The starting design is an antibody Fv modelled against a winged helix DNA-binding domain-containing protein from an unclassified Candidatus Micrarchaeota archaeon. Every structure and verdict here is a prediction, untested by experiment.

Target: MPASLPDIVSDSKALNSKVFSLPRLLILSSLDELPERESAQYRELKGALGLGDGVLFANLKALLQMGYIQEGEAKVEERNMTVYSIAKEGKEELKRLREWFLKWINLGGENEGHK

Starting design: VH: QVQLQQSGAELVKPGASVKLSCKASGYTLTRRYMNWVRQRPEQGLEWIGWILARFGTTQYNEKFKGKATLTTDTSSSTAYMQLSRLTSEDSAVYFCAREAAERVLDYWGQGTLVTVSA VL: DIVMTQSPATLSVTPGDRVSLSCRASQSIDDKVHWYQQKSHESPRLLIKYAKTLHSGIPSRFSGSGSGSDFTLSINSVEPEDVGVYYCQNGASDIPTFGAGTKLELK

Predicted starting complex, target first:
């Protein structure tokens, strides 16, 4: 069914607007794409997303505080490295966001091609 | 046992392209950065770039952008570097090197000599 | 980019000598410097990681010291097989950079 603006507005009430930022969406998406039980190091995320340290660190901290990602340790070359993975709550929020975006893209059906 | 086996020497003409290979064994290629390093005759080490296949990402030394292209083939556990529009200044030995952590290059291939000659 | 400056460019030694090779980073990199040895016609090999940690299989005559921006590789009793070029490498930034190398040769 074509989405309507009232439906999109109503459905948006279930979203966490604090996740609705480009860095946070990219971090969650990158971690969600990992094979099960895999985690990513800070520098792997930095390189993959092309984010500066300040931006990356602040957004990882925010996602940790929201409970959408988890922090752990992995041993590499006799050093413990901080690693990150997506939490269940983060997967669920990302799913809600993707479903909402699909509706928004289809707003008004075929008649929304141009302004 | 980690090993990096590089392809054999190349003798090519100016303007040609060459694709060098680095076959990895003893670890999962996609889980580590693979770095490429150039050494021209009697000169030091020049970092070319790295690839991290599990995220599909590359980074290049600005000097090599447009010259080098890094790829991997996960099914054969092989990293590749294509060098294009070769000139005599590209004549060098080219190494692949695995990255352990924080740019520690713990295993190196034996090097591939590329000679560009008319 | 972080510049790694090595000195001296060449060091001529006699077997048994204690030698020190200097590496200076253009800004503080904590302990994130790595050292490599390259013998003639060979690949580089990792000697020391994180300024001071000897890599597995490297003889104990090699040691590293320093932190911040000033680092030293030491060989406490040089052997003829130690002839080659020694490179330090910045490990702190996303883009690795190498020093120009110190050539160790016998008198």
């Amino acid at each position: 069914m074509p989405a309507s603006l009232p439906d999109i507005v109503s459905d948006s009430k279930a979203l966490n607007s604090k996740v609705f930022s480009l860095p946070r969406l990219l971090i969650l998406s990158s971690l969600d794409e990992l094979p099960e039980r895999e985690s990513a190091q800070y520098r792997e995320l930095k390189g993959a997303l092309g984010l500066g340290d300040g931006v990356l660190f602040a957004n990882l901290k925010a996602l940790l505080q929201m409970g959408y990602i988890q922090e752990g340790e992995a041993k590499v070359e006799e050093r413990n490295m901080t690693v990150y993975s997506i939490a269940k709550e983060g997967k669920e929020e990302l799913k809600r966001l993707r479903e909402w975006f699909l509706k928004w893209i289809n707003l008004g059906g075929e008649n929304e091609g141009h302004k | 046992q980690v090993q990096l086996q590089q392809s054999g020497a190349e003798l090519v003409k100016p303007g040609a392209s060459v694709k060098l290979s680095c076959k990895a064994s003893g670890y999962t290629l996609t889980r580590r950065y693979m770095n490429w390093v150039r050494q021209r005759p009697e000169q030091g080490l020049e970092w070319i770039g790295w690839i991290l296949a599990r995220f599909g990402t590359t980074q290049y030394n600005e000097k090599f952008k447009g010259k080098a292209t890094l790829t991997t083939d996960t099914s054969s556990s092989t990293a590749y570097m294509q060098l294009s529009r070769l000139t005599s200044e590209d004549s060098a030995v080219y190494f692949c090197a695995r990255e352990a952590a924080e740019r520690v290059l713990d295993y190196w291939g034996q090097g591939t000599l590329v000679t560009v000659s008319a | 980019d972080i510049v790694m400056t090595q000195s001296p460019a060449t060091l001529s030694v006699t077997p048994g000598d204690r030698v020190s090779l200097s590496c200076r980073a253009s800004q503080s990199i904590d302990d994130k410097v790595h050292w490599y040895q390259q013998k003639s016609h060979e690949s580089p090999r990792l000697l020391i990681k994180y300024a001071k940690t000897l890599h597995s299989g490297i003889p104990s005559r090699f040691s590293g010291s320093g932190s911040g921006s000033d680092f030293t590789l030491s060989i406490n009793s040089v052997e003829p097989e130690d002839v080659g070029v020694y490179y330090c490498q910045n490990g702190a930034s996303d883009i690795p950079t190498f020093g120009a190398g110190t050539k160790l040769e016998l008198k």

Binder residues carry H: or L: for the heavy or light chain, numbered sequentially along each; target residues have no prefix. CDR-H2 lies against the helix bearing Glu44 and Ala48 and the loop before it. CDR-H3 reaches from Arg43 to a strand-and-loop patch of Val76, Glu77, Arg79 and Met81, which the light chain also touches.

The first candidate combines L:Asp31Glu and L:Tyr50Arg, and ranks below its parent, the best design so far, for predicted binding. L:Asp31 in CDR-L1 forms a salt bridge with Arg79, while L:Tyr50 in CDR-L2 rests against it. The candidate has no reliable pose, but placing one arginine beside another plausibly costs something.

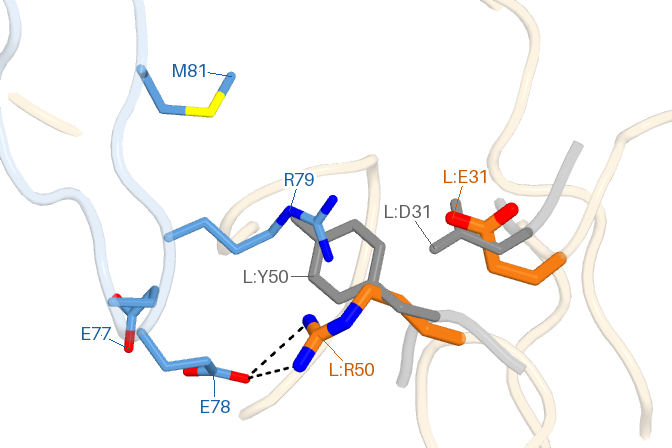
L:Tyr50Arg and L:Asp31Glu near Glu77, Glu78, Arg79 and Met81, with old side chains gray, new ones orange and target residues blue. Here and below, any dashes link polar atoms that lie close in one sampled model; a bond that most other predictions lack is treated as absent in the text.

H:Thr57Leu brings a decline in predicted affinity. The CDR-H2 threonine sits against Ala48. Leucine adds bulk and removes a hydroxyl, either of which could matter so close to the helix, though its placement is uncertain.

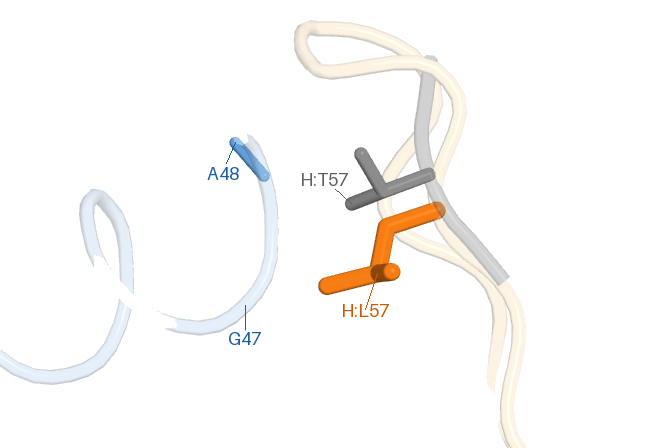
H:Thr57Leu beside Gly47 and Ala48.

With H:Phe55Met and L:Tyr50Lys, the modelled hold loosens. H:Phe55 in CDR-H2 covers Leu34, Ala40, Glu44 and Ala48. Methionine trades that rigid ring for a flexible chain, and lysine again puts positive charge by Arg79. No dependable pose emerges, and either could be responsible.

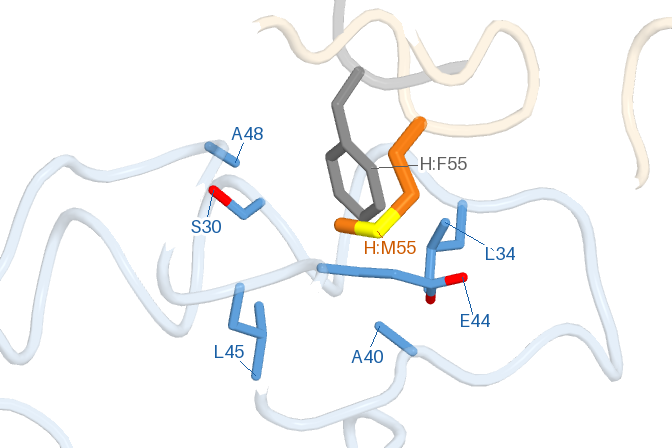
H:Phe55Met among Leu34, Ala40, Glu44 and Ala48.

Predicted affinity after H:Ala100Asp and L:Lys49Tyr turns out lower. H:Ala100 in CDR-H3 touches Glu77, and the framework's L:Lys49 pairs with Glu77 and Glu78. The new arrangement is unresolved, but adding an acid while removing a base probably suits this acidic spot poorly.

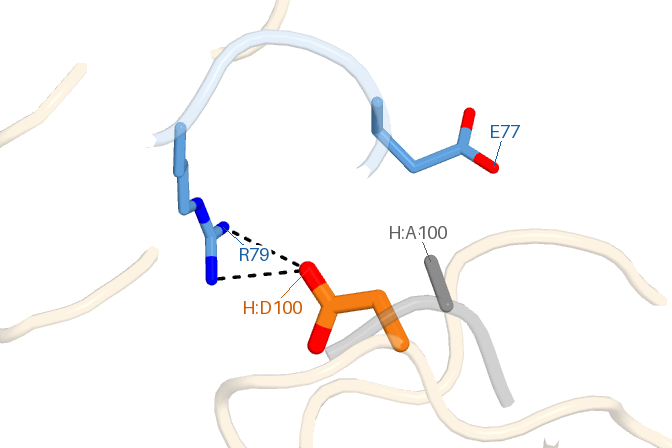
H:Ala100Asp near Glu77 and Arg79.

Against the parent, H:Tyr33Arg with H:Arg54His ranks lower for computed binding. H:Tyr33 in CDR-H1 lies on Arg43 and Glu44. H:Arg54 in CDR-H2 bridges Glu38 and Glu44 and hydrogen-bonds to the Ser39 backbone. The candidate cannot be placed confidently; shorter, mostly neutral histidine is unlikely to keep that network, and the new arginine may repel Arg43.

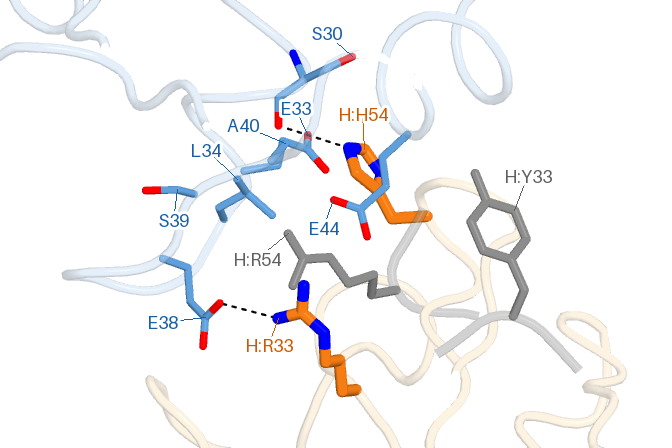
H:Arg54His and H:Tyr33Arg, with Glu38, Ser39 and Glu44.

H:Ala101Val improves predicted affinity and is carried forward. Alanine at this CDR-H3 position touches only Val76, whereas valine also reaches Glu77 and Met81, suggesting that its extra methyl groups fill spare room. Elsewhere, H:Arg32 takes over from L:Lys49 in pairing with Glu77, L:Asp94 gains a salt bridge with Lys46, and L:Lys32 comes near the like-charged Arg79.

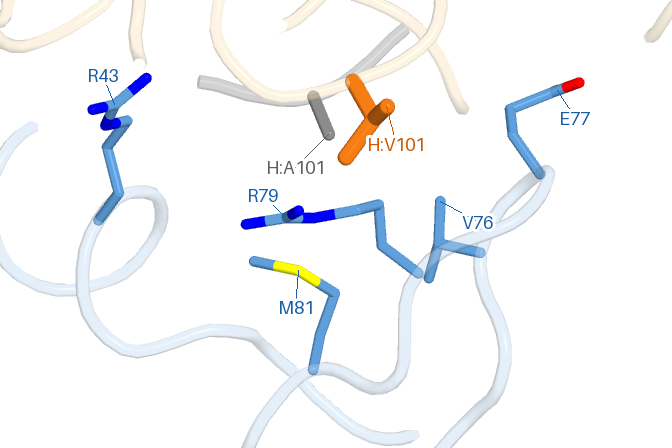
H:Ala101Val among Val76, Glu77, Arg79 and Met81.

With H:Phe55Ile, the predicted grip loosens sharply, and no trustworthy pose remains. Isoleucine is hydrophobic too, but in this parent its compact, branched shape may fail to replace the ring's coverage from Leu34 to Ala48.

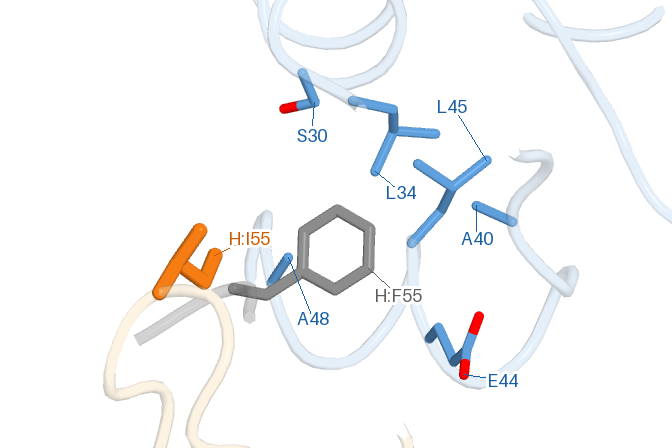
H:Phe55Ile laid onto the parent's pose, near Leu34, Ala40, Glu44 and Ala48.

Computed affinity following H:Phe55Tyr and L:Lys32Arg is far lower. Tyrosine brings a hydroxyl to a largely nonpolar patch, while arginine in CDR-L1 preserves the positive charge near Arg79. Without a settled pose, the contacts cannot explain the drop.

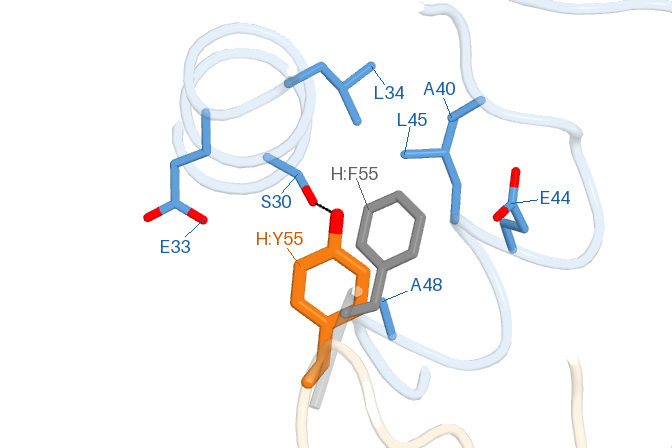
H:Phe55Tyr near Glu33, Leu34, Ala40 and Ala48.

The candidate with H:Arg98Gly and L:Asp94Phe ranks far below the parent for predicted binding. H:Arg98 only grazes Glu77, though glycine could slacken the base of CDR-H3. Phenylalanine in CDR-L3 cannot keep the salt bridge with Lys46. Both explanations are tentative, since the pose is unreliable.

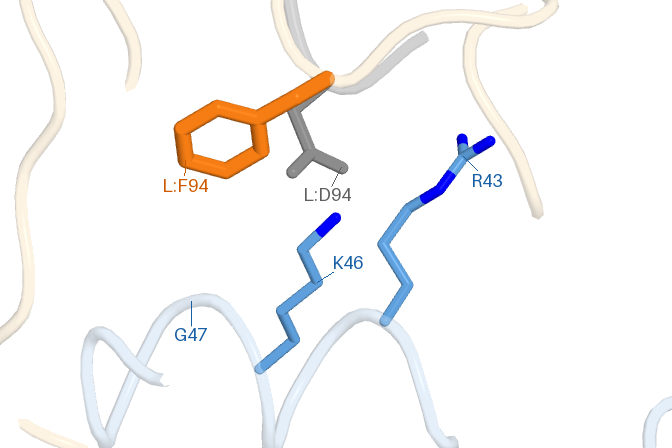
L:Asp94Phe laid onto the parent's pose, by Arg43, Lys46 and Gly47.

H:Glu102Ile with L:Asp31Glu gives a steep decline in expected affinity. H:Glu102 in CDR-H3 pairs with Arg79 and leans on Met81, while L:Asp31 now hardly reaches Arg79. Isoleucine might suit the methionine but offers the arginine no charge. The model finds no convincing placement.

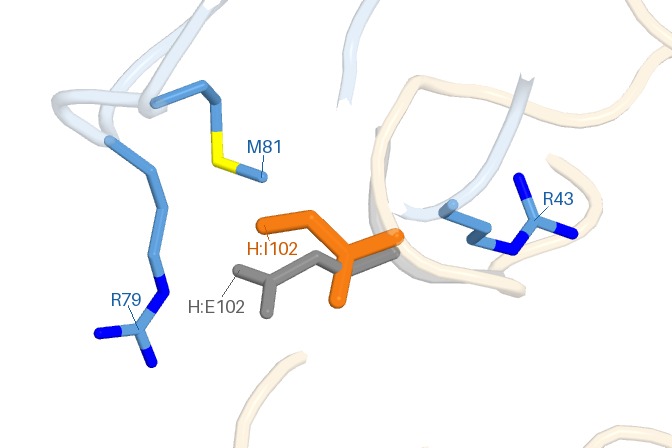
H:Glu102Ile near Arg43, Arg79 and Met81.

With H:Phe55Gln and H:Thr57Arg, the modelled hold weakens greatly. The parent's ring covers the Leu34 patch, and its threonine sits on Gly47 and Ala48. Long polar side chains seem a poor match for these surfaces, although their positions are undetermined.

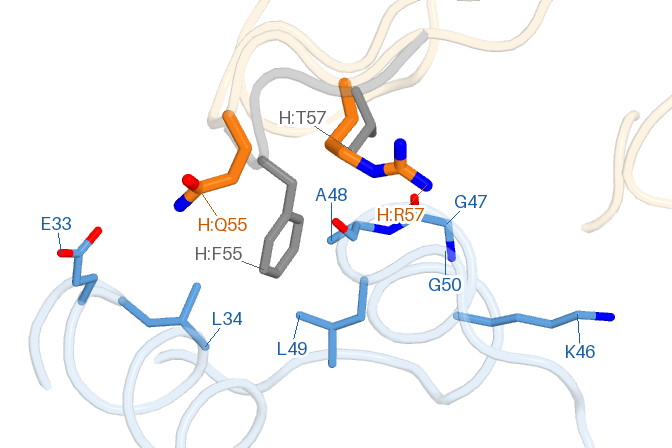
H:Phe55Gln and H:Thr57Arg laid onto the parent's pose, near Leu34, Gly47 and Ala48.

Predicted affinity after H:Arg54Gln and H:Ala100Tyr comes out much lower, again without a clear pose. Glutamine cannot form salt bridges with Glu38 and Glu44, and tyrosine may be too large for alanine's place against Glu77.

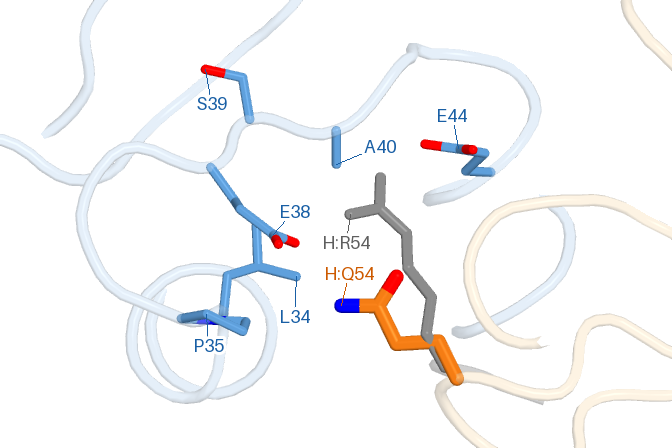
H:Arg54Gln near Glu38, Ser39 and Glu44.

H:Tyr33Phe with H:Arg103Tyr ranks above the parent for predicted binding, and both are kept. H:Tyr33 has only been brushing Arg43 and Glu44; phenylalanine settles against them and Gly47. In CDR-H3, tyrosine keeps the contact with Arg43 without arginine's like charge. Closer packing and less repulsion could each contribute.

The surroundings adjust too. H:Trp50 meets Gly47, and H:Thr57 swaps packing on that glycine for a hydrogen bond to its backbone. H:Phe55 leaves Glu44, H:Glu102 loses its salt bridge with Arg79, and L:Asp94 approaches the like-charged Asp53.

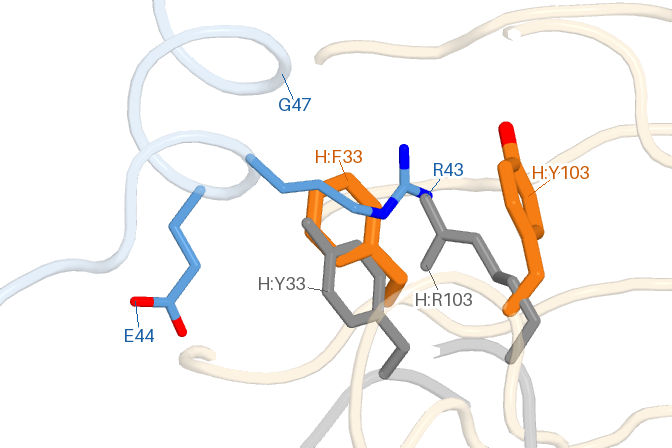
H:Tyr33Phe and H:Arg103Tyr with Arg43, Glu44 and Gly47.

H:Arg31Phe with H:Thr57Val produces a large fall in computed affinity. The pair removes the charge that links CDR-H1 to Glu38 and the hydroxyl suited to bonding with Gly47. Either loss could matter, and the resulting pose is too uncertain to read.

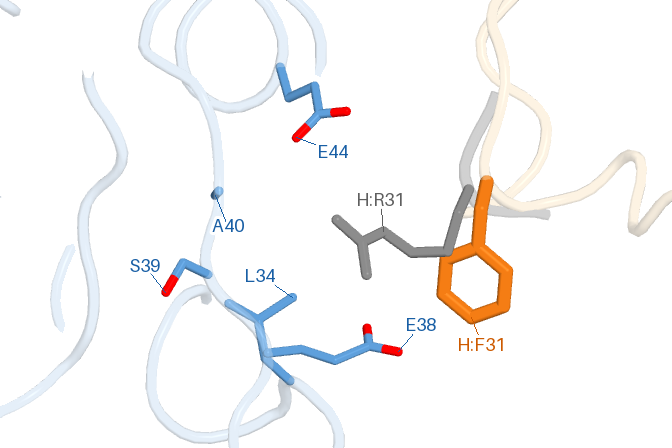
H:Arg31Phe near Leu34, Glu38 and Ser39.

With H:Thr57Trp, the predicted hold loosens. The hydrogen bond to Gly47 gives way to broad contact with Ser30, Leu34, Ala40, Glu44, Leu45 and Ala48, and the binder shifts. H:Phe55 moves from Ala48 to Pro35, and H:Val101 trades Met81 for Arg79. The large ring apparently finds room at the expense of the fit elsewhere.

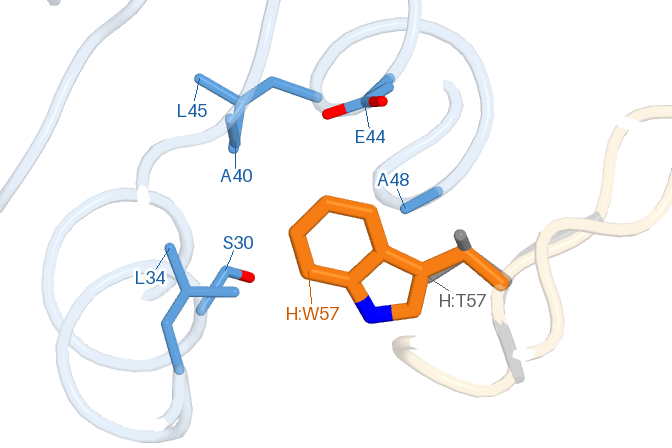
H:Thr57Trp by Ser30, Leu34, Leu45 and Ala48, with the old binder laid onto the new pose.

Predicted affinity following H:Phe55Ile and H:Thr57Ser is far higher, and both are kept. In this parent, H:Phe55 touches only Ala48; isoleucine reaches Ser30 and Glu44 as well. Where threonine bonds to Gly47, serine hydrogen-bonds to the backbone at Glu44 and Ala48 and nestles against all three. H:Thr58 adds a backbone-to-backbone hydrogen bond with Gly47, H:Trp50 moves from Gly47 to Arg43, and H:Val101 reaches Arg79.

The smaller side chains may let CDR-H2 sit closer to the helix. H:Phe55Ile alone fares badly in an earlier parent, so its effect seems to depend on serine, the intervening replacements, or both.

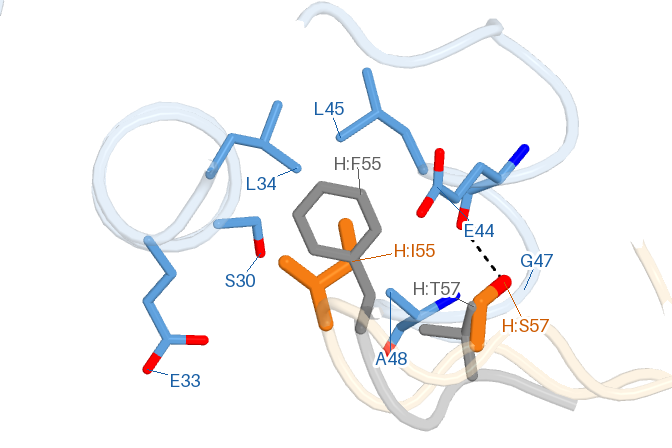
H:Phe55Ile and H:Thr57Ser by Ser30, Glu44, Gly47 and Ala48, with the old binder laid onto the new pose.

This candidate is the overall best, with a confidently modelled interface and predicted binding far above the start. It carries H:Tyr33Phe, H:Phe55Ile, H:Thr57Ser, H:Ala101Val and H:Arg103Tyr.

Final design: VH: QVQLQQSGAELVKPGASVKLSCKASGYTLTRRFMNWVRQRPEQGLEWIGWILARIGSTQYNEKFKGKATLTTDTSSSTAYMQLSRLTSEDSAVYFCAREAVEYVLDYWGQGTLVTVSA VL: DIVMTQSPATLSVTPGDRVSLSCRASQSIDDKVHWYQQKSHESPRLLIKYAKTLHSGIPSRFSGSGSGSDFTLSINSVEPEDVGVYYCQNGASDIPTFGAGTKLELK

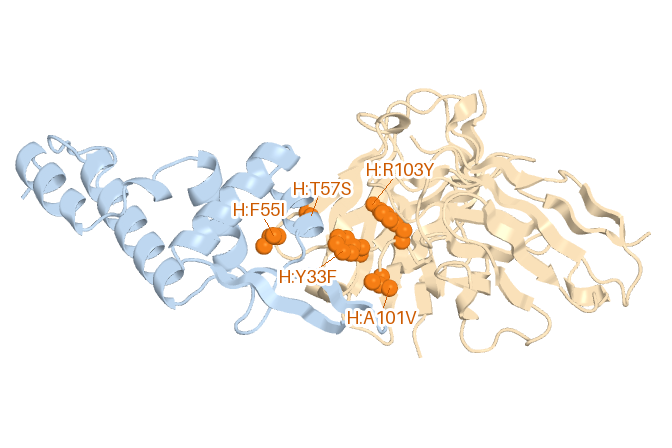
The whole final complex, with the target pale blue, the binder pale orange and side chains that differ from the start as orange spheres.

The predictions favor a close fit along the target's Arg43 to Ala48 helix: a small hydroxyl-bearing residue at H:57, accompanied by isoleucine at H:55, and uncharged aromatics at H:33 and H:103 against Arg43. On the Val76 and Met81 patch they favor a modest hydrophobic side chain at H:101, where valine is the only gain traced to a single replacement.

The best model also has complementary charges: H:Arg54 with Glu38 and Glu44, H:Arg32 with Glu77, H:Glu99 with Arg43, L:Asp94 with Lys46, and H:Glu102 once more with Arg79. The results argue against bulk at H:57 and, more tentatively because those replacements come in pairs, against breaking salt bridges or adding positive charge near Arg43 and Arg79 or negative charge near Glu77.